Mutating a minibinder against a Geobacteraceae helix-hairpin-helix protein

The starting design is a 64-residue minibinder that rests two helices against a helical surface of its target, a helix-hairpin-helix domain-containing protein from Geobacteraceae.

Target: MSNTLKELQQIKGIGEILAMRLCEAGIDSFAAITKAGESGLKAIKGINPRAIQSILAQAGALAKNAAADKSERVALIKERSLALRTAIQNIAESARQRLAEQLQGKPGQKLALTLVRLVDTLDKVEGVAHKRLKRAGKALTKAERRLEVLTDAGHKDLRKGLKKARKSLRRALA

Starting binder: MKELKEIIKYIKRLGGAFAEDLLLSLIKSAKSSEEKKYIIRAFEESLGDNEEFKKKFLKALKEN

The two are predicted to dock like this:
């Protein structure tokens, strides 16, 4: 039984057979039930007309709760994204303090390009979080792990690690 | 010119002492007056109110 069928059955008045018929008609979420309305539900074979208003009320409440839960999870992604920007900034300043001679001229400019491209990619991951919540979360987790070891990294390992972190973030955008 | 715009994006978004080092590096290595104008504008918009850095930047600009 799919997660969708199981979720629809949370509504009192929707059993397994009715849940399957709703999905076959393209009514596969609480929001879709509310959008279908009384007339859309009346068209579903086997539906109890007396239960339609109760089904709509339950679907409306459940859709509201699901939207609130998603909004909260997107906000957490944005909070994690902010923390990663701070970590990237700290990595850049640590590198400047530790590696000053090595970063003179072109090498410093190349590090800056790597850093800004990482931040840009992070912005894009944050921007798609509302529609790719699971992918964004996984990408942030991988990037967080890769950045943890870079505060004290030498120049070669630093640039490699930053590029790998960016690559991990880009997987959310594929 | 594209990479220059990206490096300047770092300066505007992240700032800090590394950003100051980058602006100095950029103006010392600038090859065209178009690049110099873009770098000067970035300095003015981001770090122009820092008097100690302003002295360093203007010295580097004069020497290029």
């Amino acid at each position: 039984m799919s997660n969708t069928l199981k979720e629809l059955q949370q509504i009192k008045g929707i059993g397994e057979i009715l849940a399957m018929r709703l999905c076959e008609a393209g009514i596969d979420s609480f929001a879709a039930i509310t959008k279908a309305g009384e007339s859309g539900l009346k068209a579903i074979k086997g539906i109890n007309p007396r239960a339609i208003q109760s089904i709509l009320a339950q679907a409306g409440a459940l859709a509201k709760n699901a939207a609130a839960d998603k909004s909260e999870r997107v906000a957490l992604i944005k909070e994690r994204s902010l923390a990663l920007r701070t970590a990237i900034q700290n990595i850049a300043e640590s590198a400047r303090q530790r590696l000053a001679e090595q970063l003179q001229g072109k090498p410093g400019q190349k590090l800056a390009l790597t850093l800004v491209r990482l931040v840009d990619t992070l912005d894009k991951v944050e921007g798609v979080a509302h529609k790719r919540l699971k992918r964004a979360g996984k990408a942030l987790t991988k990037a967080e792990r890769r950045l943890e070891v870079l505060t004290d990294a030498g120049h070669k390992d630093l640039r490699k690690g930053l590029k790998k972190a960016r690559k991990s973030l880009r997987r959310a955008l594929a | 010119m594209k990479e220059l715009k990206e490096i300047i994006k770092y300066i505007k978004r992240l700032g800090g002492a590394f950003a100051e080092d980058l602006l100095l590096s950029l103006i010392k290595s600038a090859k065209s007056s178009e690049e110099k104008k873009y770098i000067i504008r970035a300095f003015e918009e981001s770090l122009g109110d820092n008097e100690e850095f302003k002295k360093k930047f203007l010295k580097a600009l004069k020497e290029n």

The binder's first helix covers target L113 and V116 and forms salt bridges with R117, D120 and D123. Its second helix meets target E93, R96, Q109 and A112. Throughout, residues numbered 85 or above are the target's, and the rest are the binder's.

All structures and binding effects here are computed, and none has been tested by experiment. Each variant is made from, and compared with, the incumbent, the best design so far.

Variant 1. What happens when L26F enlarges a second-helix leucine that rests against target Q109? Prediction: The modelled interface deteriorates sharply. F26 still touches Q109, but L22 leaves that residue, F18 leaves G108, and the K9–D120 salt bridge breaks. The ring may be too bulky for the surrounding packing.

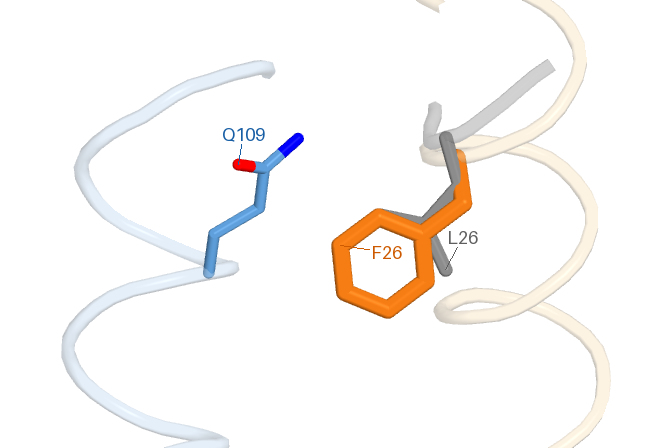
L26F beside target Q109, with the old side chain gray, the new one orange and target residues blue. In every panel, a dashed line is a polar contact in that particular model; some don't hold up in repeat predictions, and the text doesn't count them.

Variant 2. Binder F18 packs against target R96, G108, L111 and A112, and hydrogen-bonds to E93 through the backbone. How does F18L fare? Prediction: Computed affinity is much lower. Leucine reaches only A92 and R96, and the backbone hydrogen bonds at positions 14, 17 and 18 disappear. The phenyl ring probably seats this whole stretch against the target.

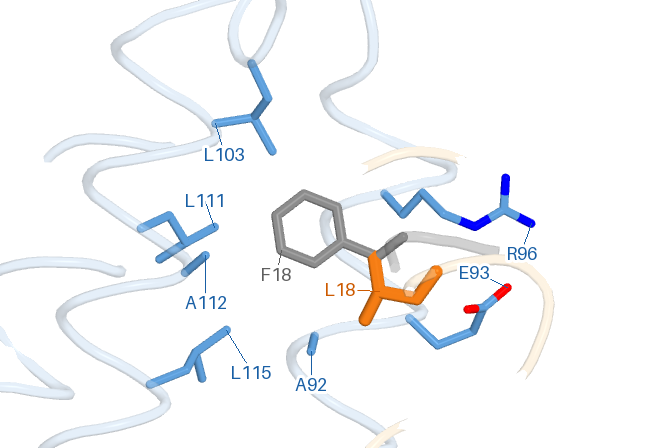
F18L among target A92, E93, R96, L111 and A112.

Variant 3. In the first helix, E6 touches L113 and pairs with R117, while I7 lies against Q109 and L113. What do E6K and I7Q do together? Prediction: They are expected to reduce affinity greatly. No reliable bound arrangement emerges. Repulsion from R117 and poorer hydrophobic cover for L113 are both plausible causes.

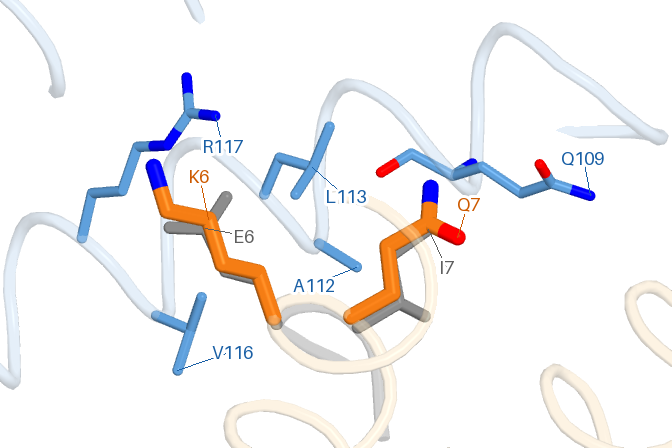
E6K and I7Q overlaid on the incumbent's pose, near target Q109, L113 and R117.

Variant 4. What follows from I7M, beside Q109 and L113, combined with F18H, at the ring lying between R96 and A112? Prediction: The pair is predicted to impair binding severely. M7 keeps isoleucine's partners, but H18 touches A92, E93 and R96 while losing G108, L111 and A112. Backbone bonds to Q89 and E93 vanish, although S25 and S29 gain bonds to Q109. The more polar ring is a likely, but unisolated, cause.

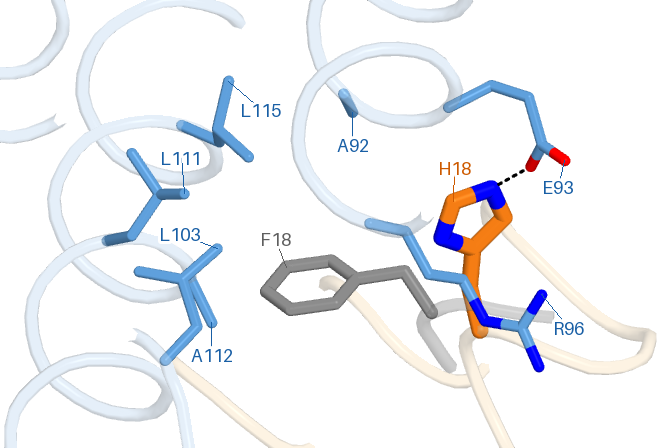
F18H with target A92, E93, R96, L111 and A112.

Variant 5. G16 only grazes E93, whereas F18 is surrounded by target residues including R96 and L111. What is the effect of G16F with F18L? Prediction: Modelled affinity is far lower, and the binder cannot be placed with confidence. F18L alone was already damaging, and a ring at position 16 apparently does not compensate.

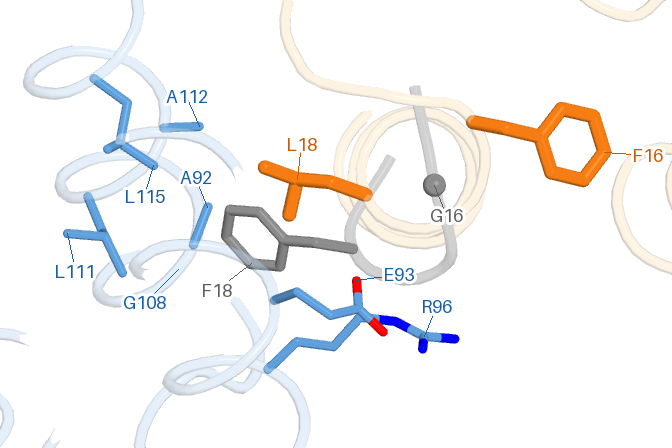
G16F and F18L near target E93, R96, L111 and A112.

Variant 6. K9 leans on V116 and forms a salt bridge with D120. How does K9R compare? Prediction: Expected affinity is essentially unchanged. Arginine keeps the bridge, as its charge would suggest, but leaves V116. Elsewhere, an S29–Q109 hydrogen bond appears and the L14–Q89 backbone bond is lost. The starting design remains the incumbent.

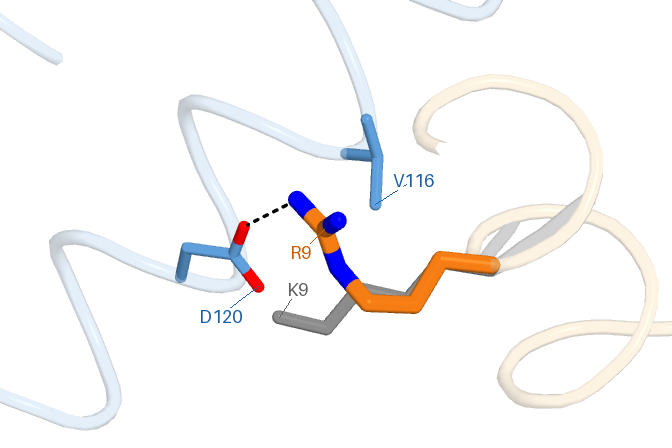
K9R beside target V116 and D120.

Variant 7. In the second helix, L24 has no lasting target contact and S29 just brushes Q109. What comes of L24V with S29D? Prediction: The modelled interface improves, and both mutations pass into the new incumbent. D29 hydrogen-bonds to Q109, while V24 still has no regular partner. A carboxylate is a good acceptor for glutamine's amide, which may explain the gain, though valine could contribute indirectly.

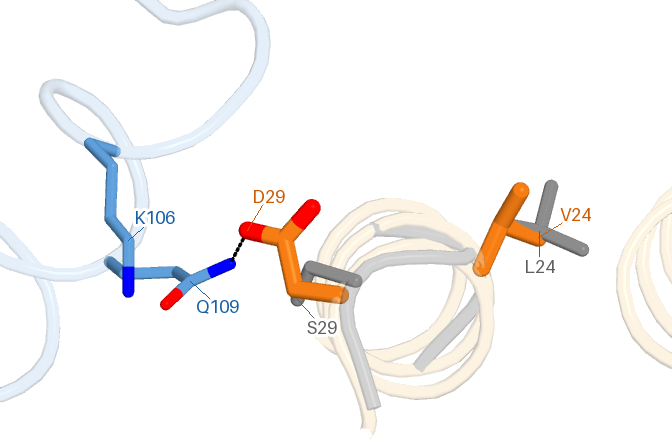
L24V and S29D, with target K106 and Q109.

Variant 8. D21 lies against R96 and pairs with its charge. What does D21Y do? Prediction: It is expected to reduce affinity substantially. Tyrosine contacts Q89, A92 and E93 instead, and the binder shifts, losing the A17–E93 backbone bond and K9's packing against V116 and D120. The salt bridge probably helps hold the second helix in register.

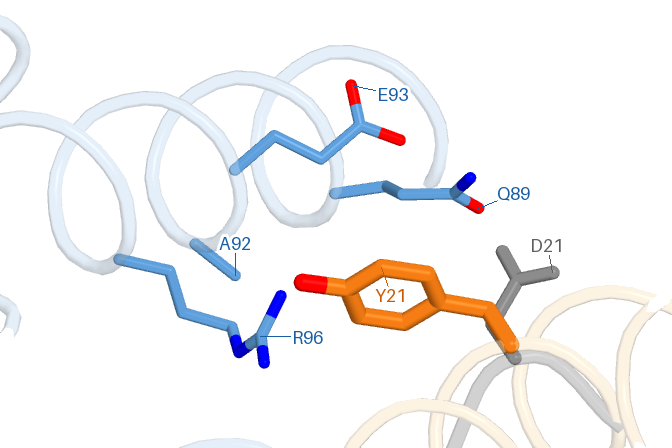
D21Y with the binders superimposed, near target Q89, A92, E93 and R96.

Variant 9. I7 now touches Q109, A112 and L113, while R13 pairs with D123 close to the positive R85. How do I7Y and R13K fare? Prediction: Computed affinity is much lower, and no dependable pose is found. Tyrosine might crowd the surface around L113, but there are no reliable contacts to show which mutation is responsible.

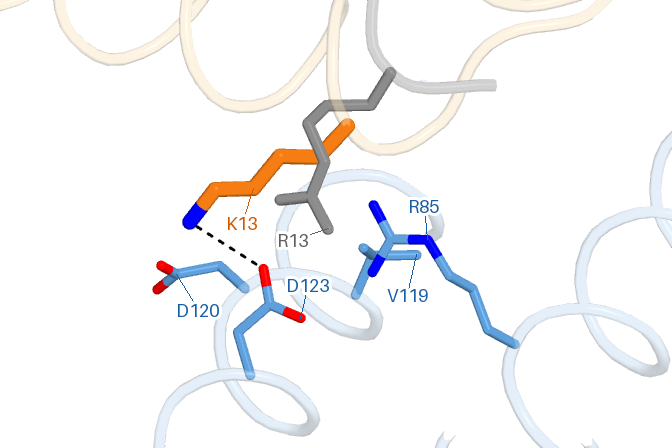
R13K near target R85, V119, D120 and D123.

Variant 10. How does the interface respond to L26Y, which replaces the leucine against Q109 with a hydroxyl-bearing ring? Prediction: The mutation is predicted to impair binding greatly. Y26 retains Q109, but I7 loses it, and K9 no longer packs against V116 or D120. As with phenylalanine, aromatic bulk here seems to disturb distant contacts.

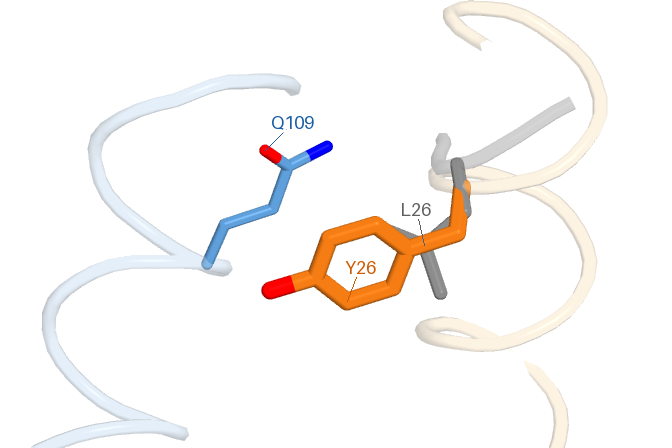
L26Y beside target Q109.

Variant 11. What if R13K, at the salt bridge to D123, accompanies F18L, at the ring contacting R96, G108, L111 and A112? Prediction: The modelled interface deteriorates markedly. K13 pairs with D120 and D123, still near R85, but L18 keeps only R96. The L14–Q89 bond and D21's packing against R96 also go. Given variant 2, losing the ring is probably explanation enough.

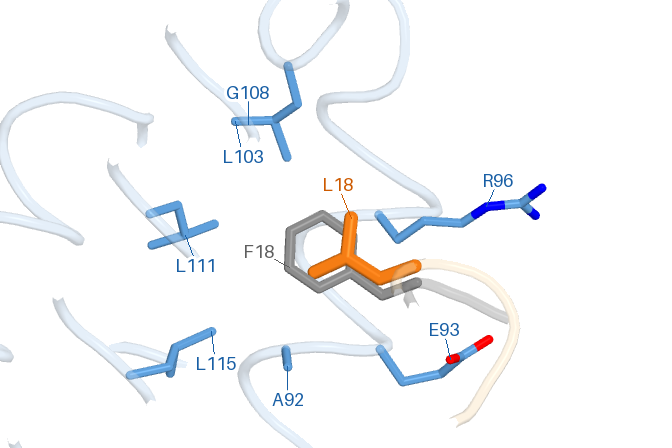
F18L among target A92, R96, G108, L111 and L115.

Variant 12. L22 sits against Q109 and A112. What results when L22Q makes it polar? Prediction: This is expected to enhance affinity, and the variant becomes the incumbent. Q22 touches G108 and hydrogen-bonds to the backbone of Q109. Y10 gains packing against A112, F18 gains A92, and A17 adds a backbone bond to R96. The amide may suit exposed backbone near the start of this target helix.

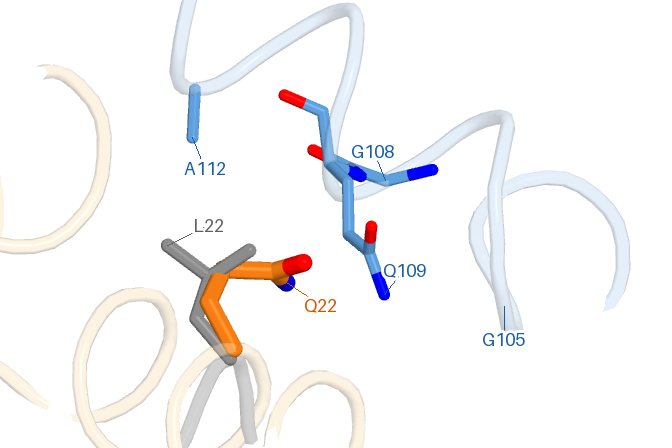
L22Q with target G105, G108, Q109 and A112.

Variant 13. L14 touches V119 and makes a backbone hydrogen bond to Q89. What does L14F bring? Prediction: Modelled affinity stays about level, so the incumbent stands. F14 packs against Q89 and V119 without the hydrogen bond, and R13 gains V119, but Y10 loses A112 and F18 loses G108. The gains and losses seem to cancel.

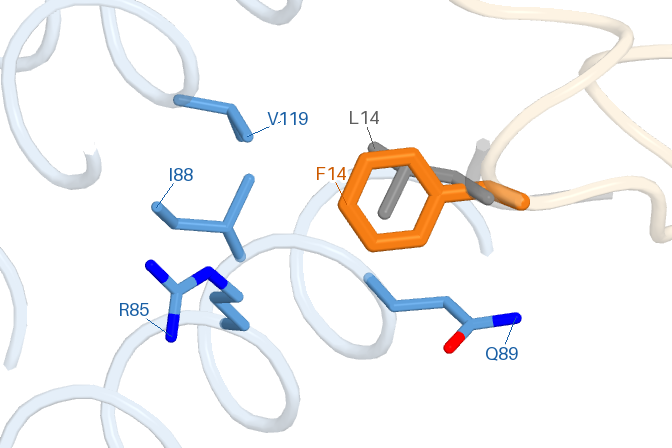
L14F near target R85, I88, Q89 and V119.

Variant 14. K9 rests against V116 and D120, forming a salt bridge with the latter. What happens when K9M removes its charge? Prediction: Little change in binding is expected, and the mutation is not kept. Methionine retains only V116, suggesting that this salt bridge contributes little.

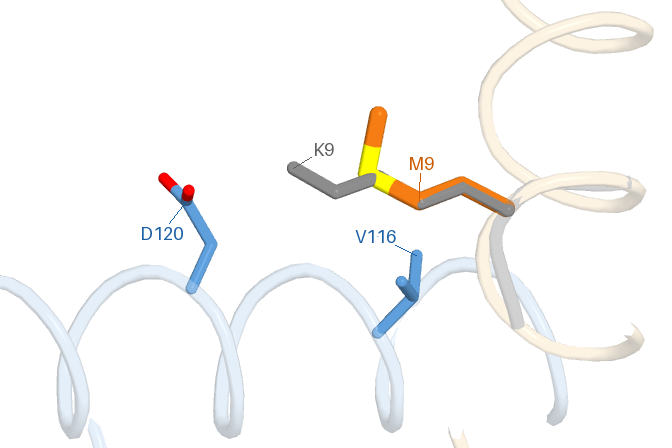
K9M beside target V116 and D120.

Variant 15. A17 touches R96 and makes backbone bonds to E93 and R96. How does A17K fare together with K9M, at the lysine facing V116 and D120? Prediction: The modelled interface is about as good as before, and neither mutation is adopted. M9 again keeps only V116, and K17 preserves alanine's contacts, probably because they depend largely on the backbone.

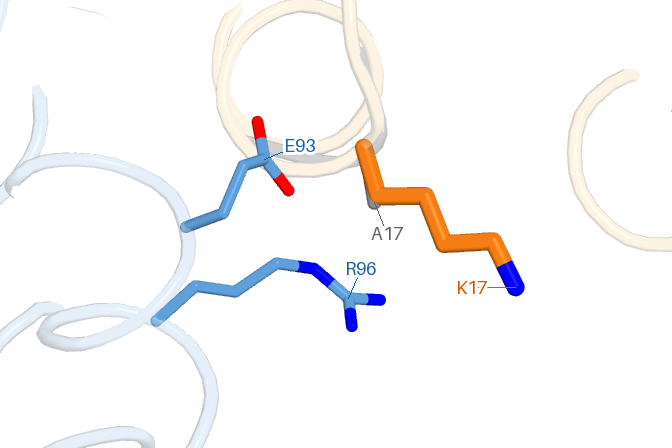
A17K beside target E93 and R96.

Variant 16. G16 scarcely meets E93, while Q22 touches G108 and bonds to the Q109 backbone. What do G16S and the reversion Q22L yield? Prediction: Computed affinity is higher, and both are kept. L22 returns to Q109 and A112. Y10 gains packing against V119 and D120 and a hydrogen bond to D120, while I7 loses Q109 and K9 loses V116 and its salt bridge. Only G16S separates this design from variant 7, so serine appears helpful alongside L22. It has no persistent target contact, so its effect may be indirect, perhaps through a less flexible backbone.

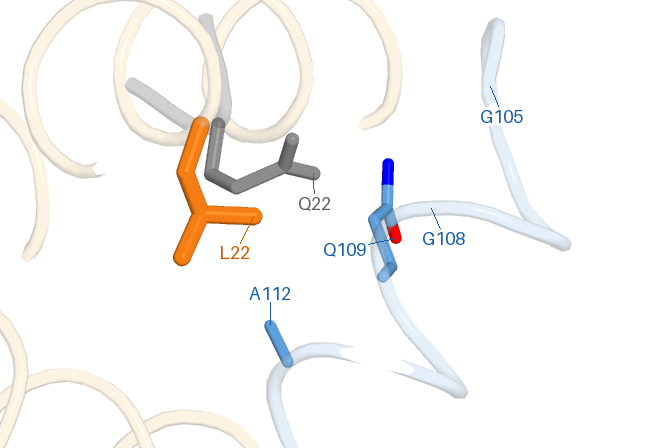
Q22L with target G105, G108, Q109 and A112.

The best design overall is variant 16, carrying G16S, L24V and S29D. Its interface is modelled with confidence, and its predicted binding is far better than the starting design's.

Final binder: MKELKEIIKYIKRLGSAFAEDLLVSLIKDAKSSEEKKYIIRAFEESLGDNEEFKKKFLKALKEN

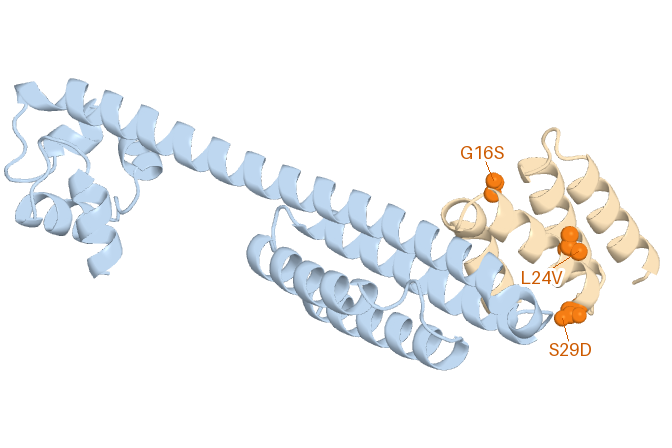
The final complex, with the target pale blue, the binder pale orange and the side chains changed by G16S, L24V and S29D as orange spheres.

What does this target want from a binder? The predictions favor phenylalanine at binder position 18, packed among target A92, R96, A112 and L115, with aspartate at 21 pairing with R96. In the best model, the first helix lays I7, Y10 and L14 over the hydrophobic strip of L113, L115, V116 and V119, flanked by the E6–R117 and R13–D123 salt bridges. Target Q109 is met by leucine at 26 and by hydrogen bonds with S25 and D29, the latter tested only alongside V24. Serine is favored at 16, position 22 can take leucine or glutamine, and positions 9, 14 and 17 tolerate the substitutions tried.

The predictions disfavor replacing F18, placing tyrosine at 21, or putting aromatic rings at 26. Reversing the charge at 6 or replacing I7 or R13 also looks risky, although those changes appear only in combinations.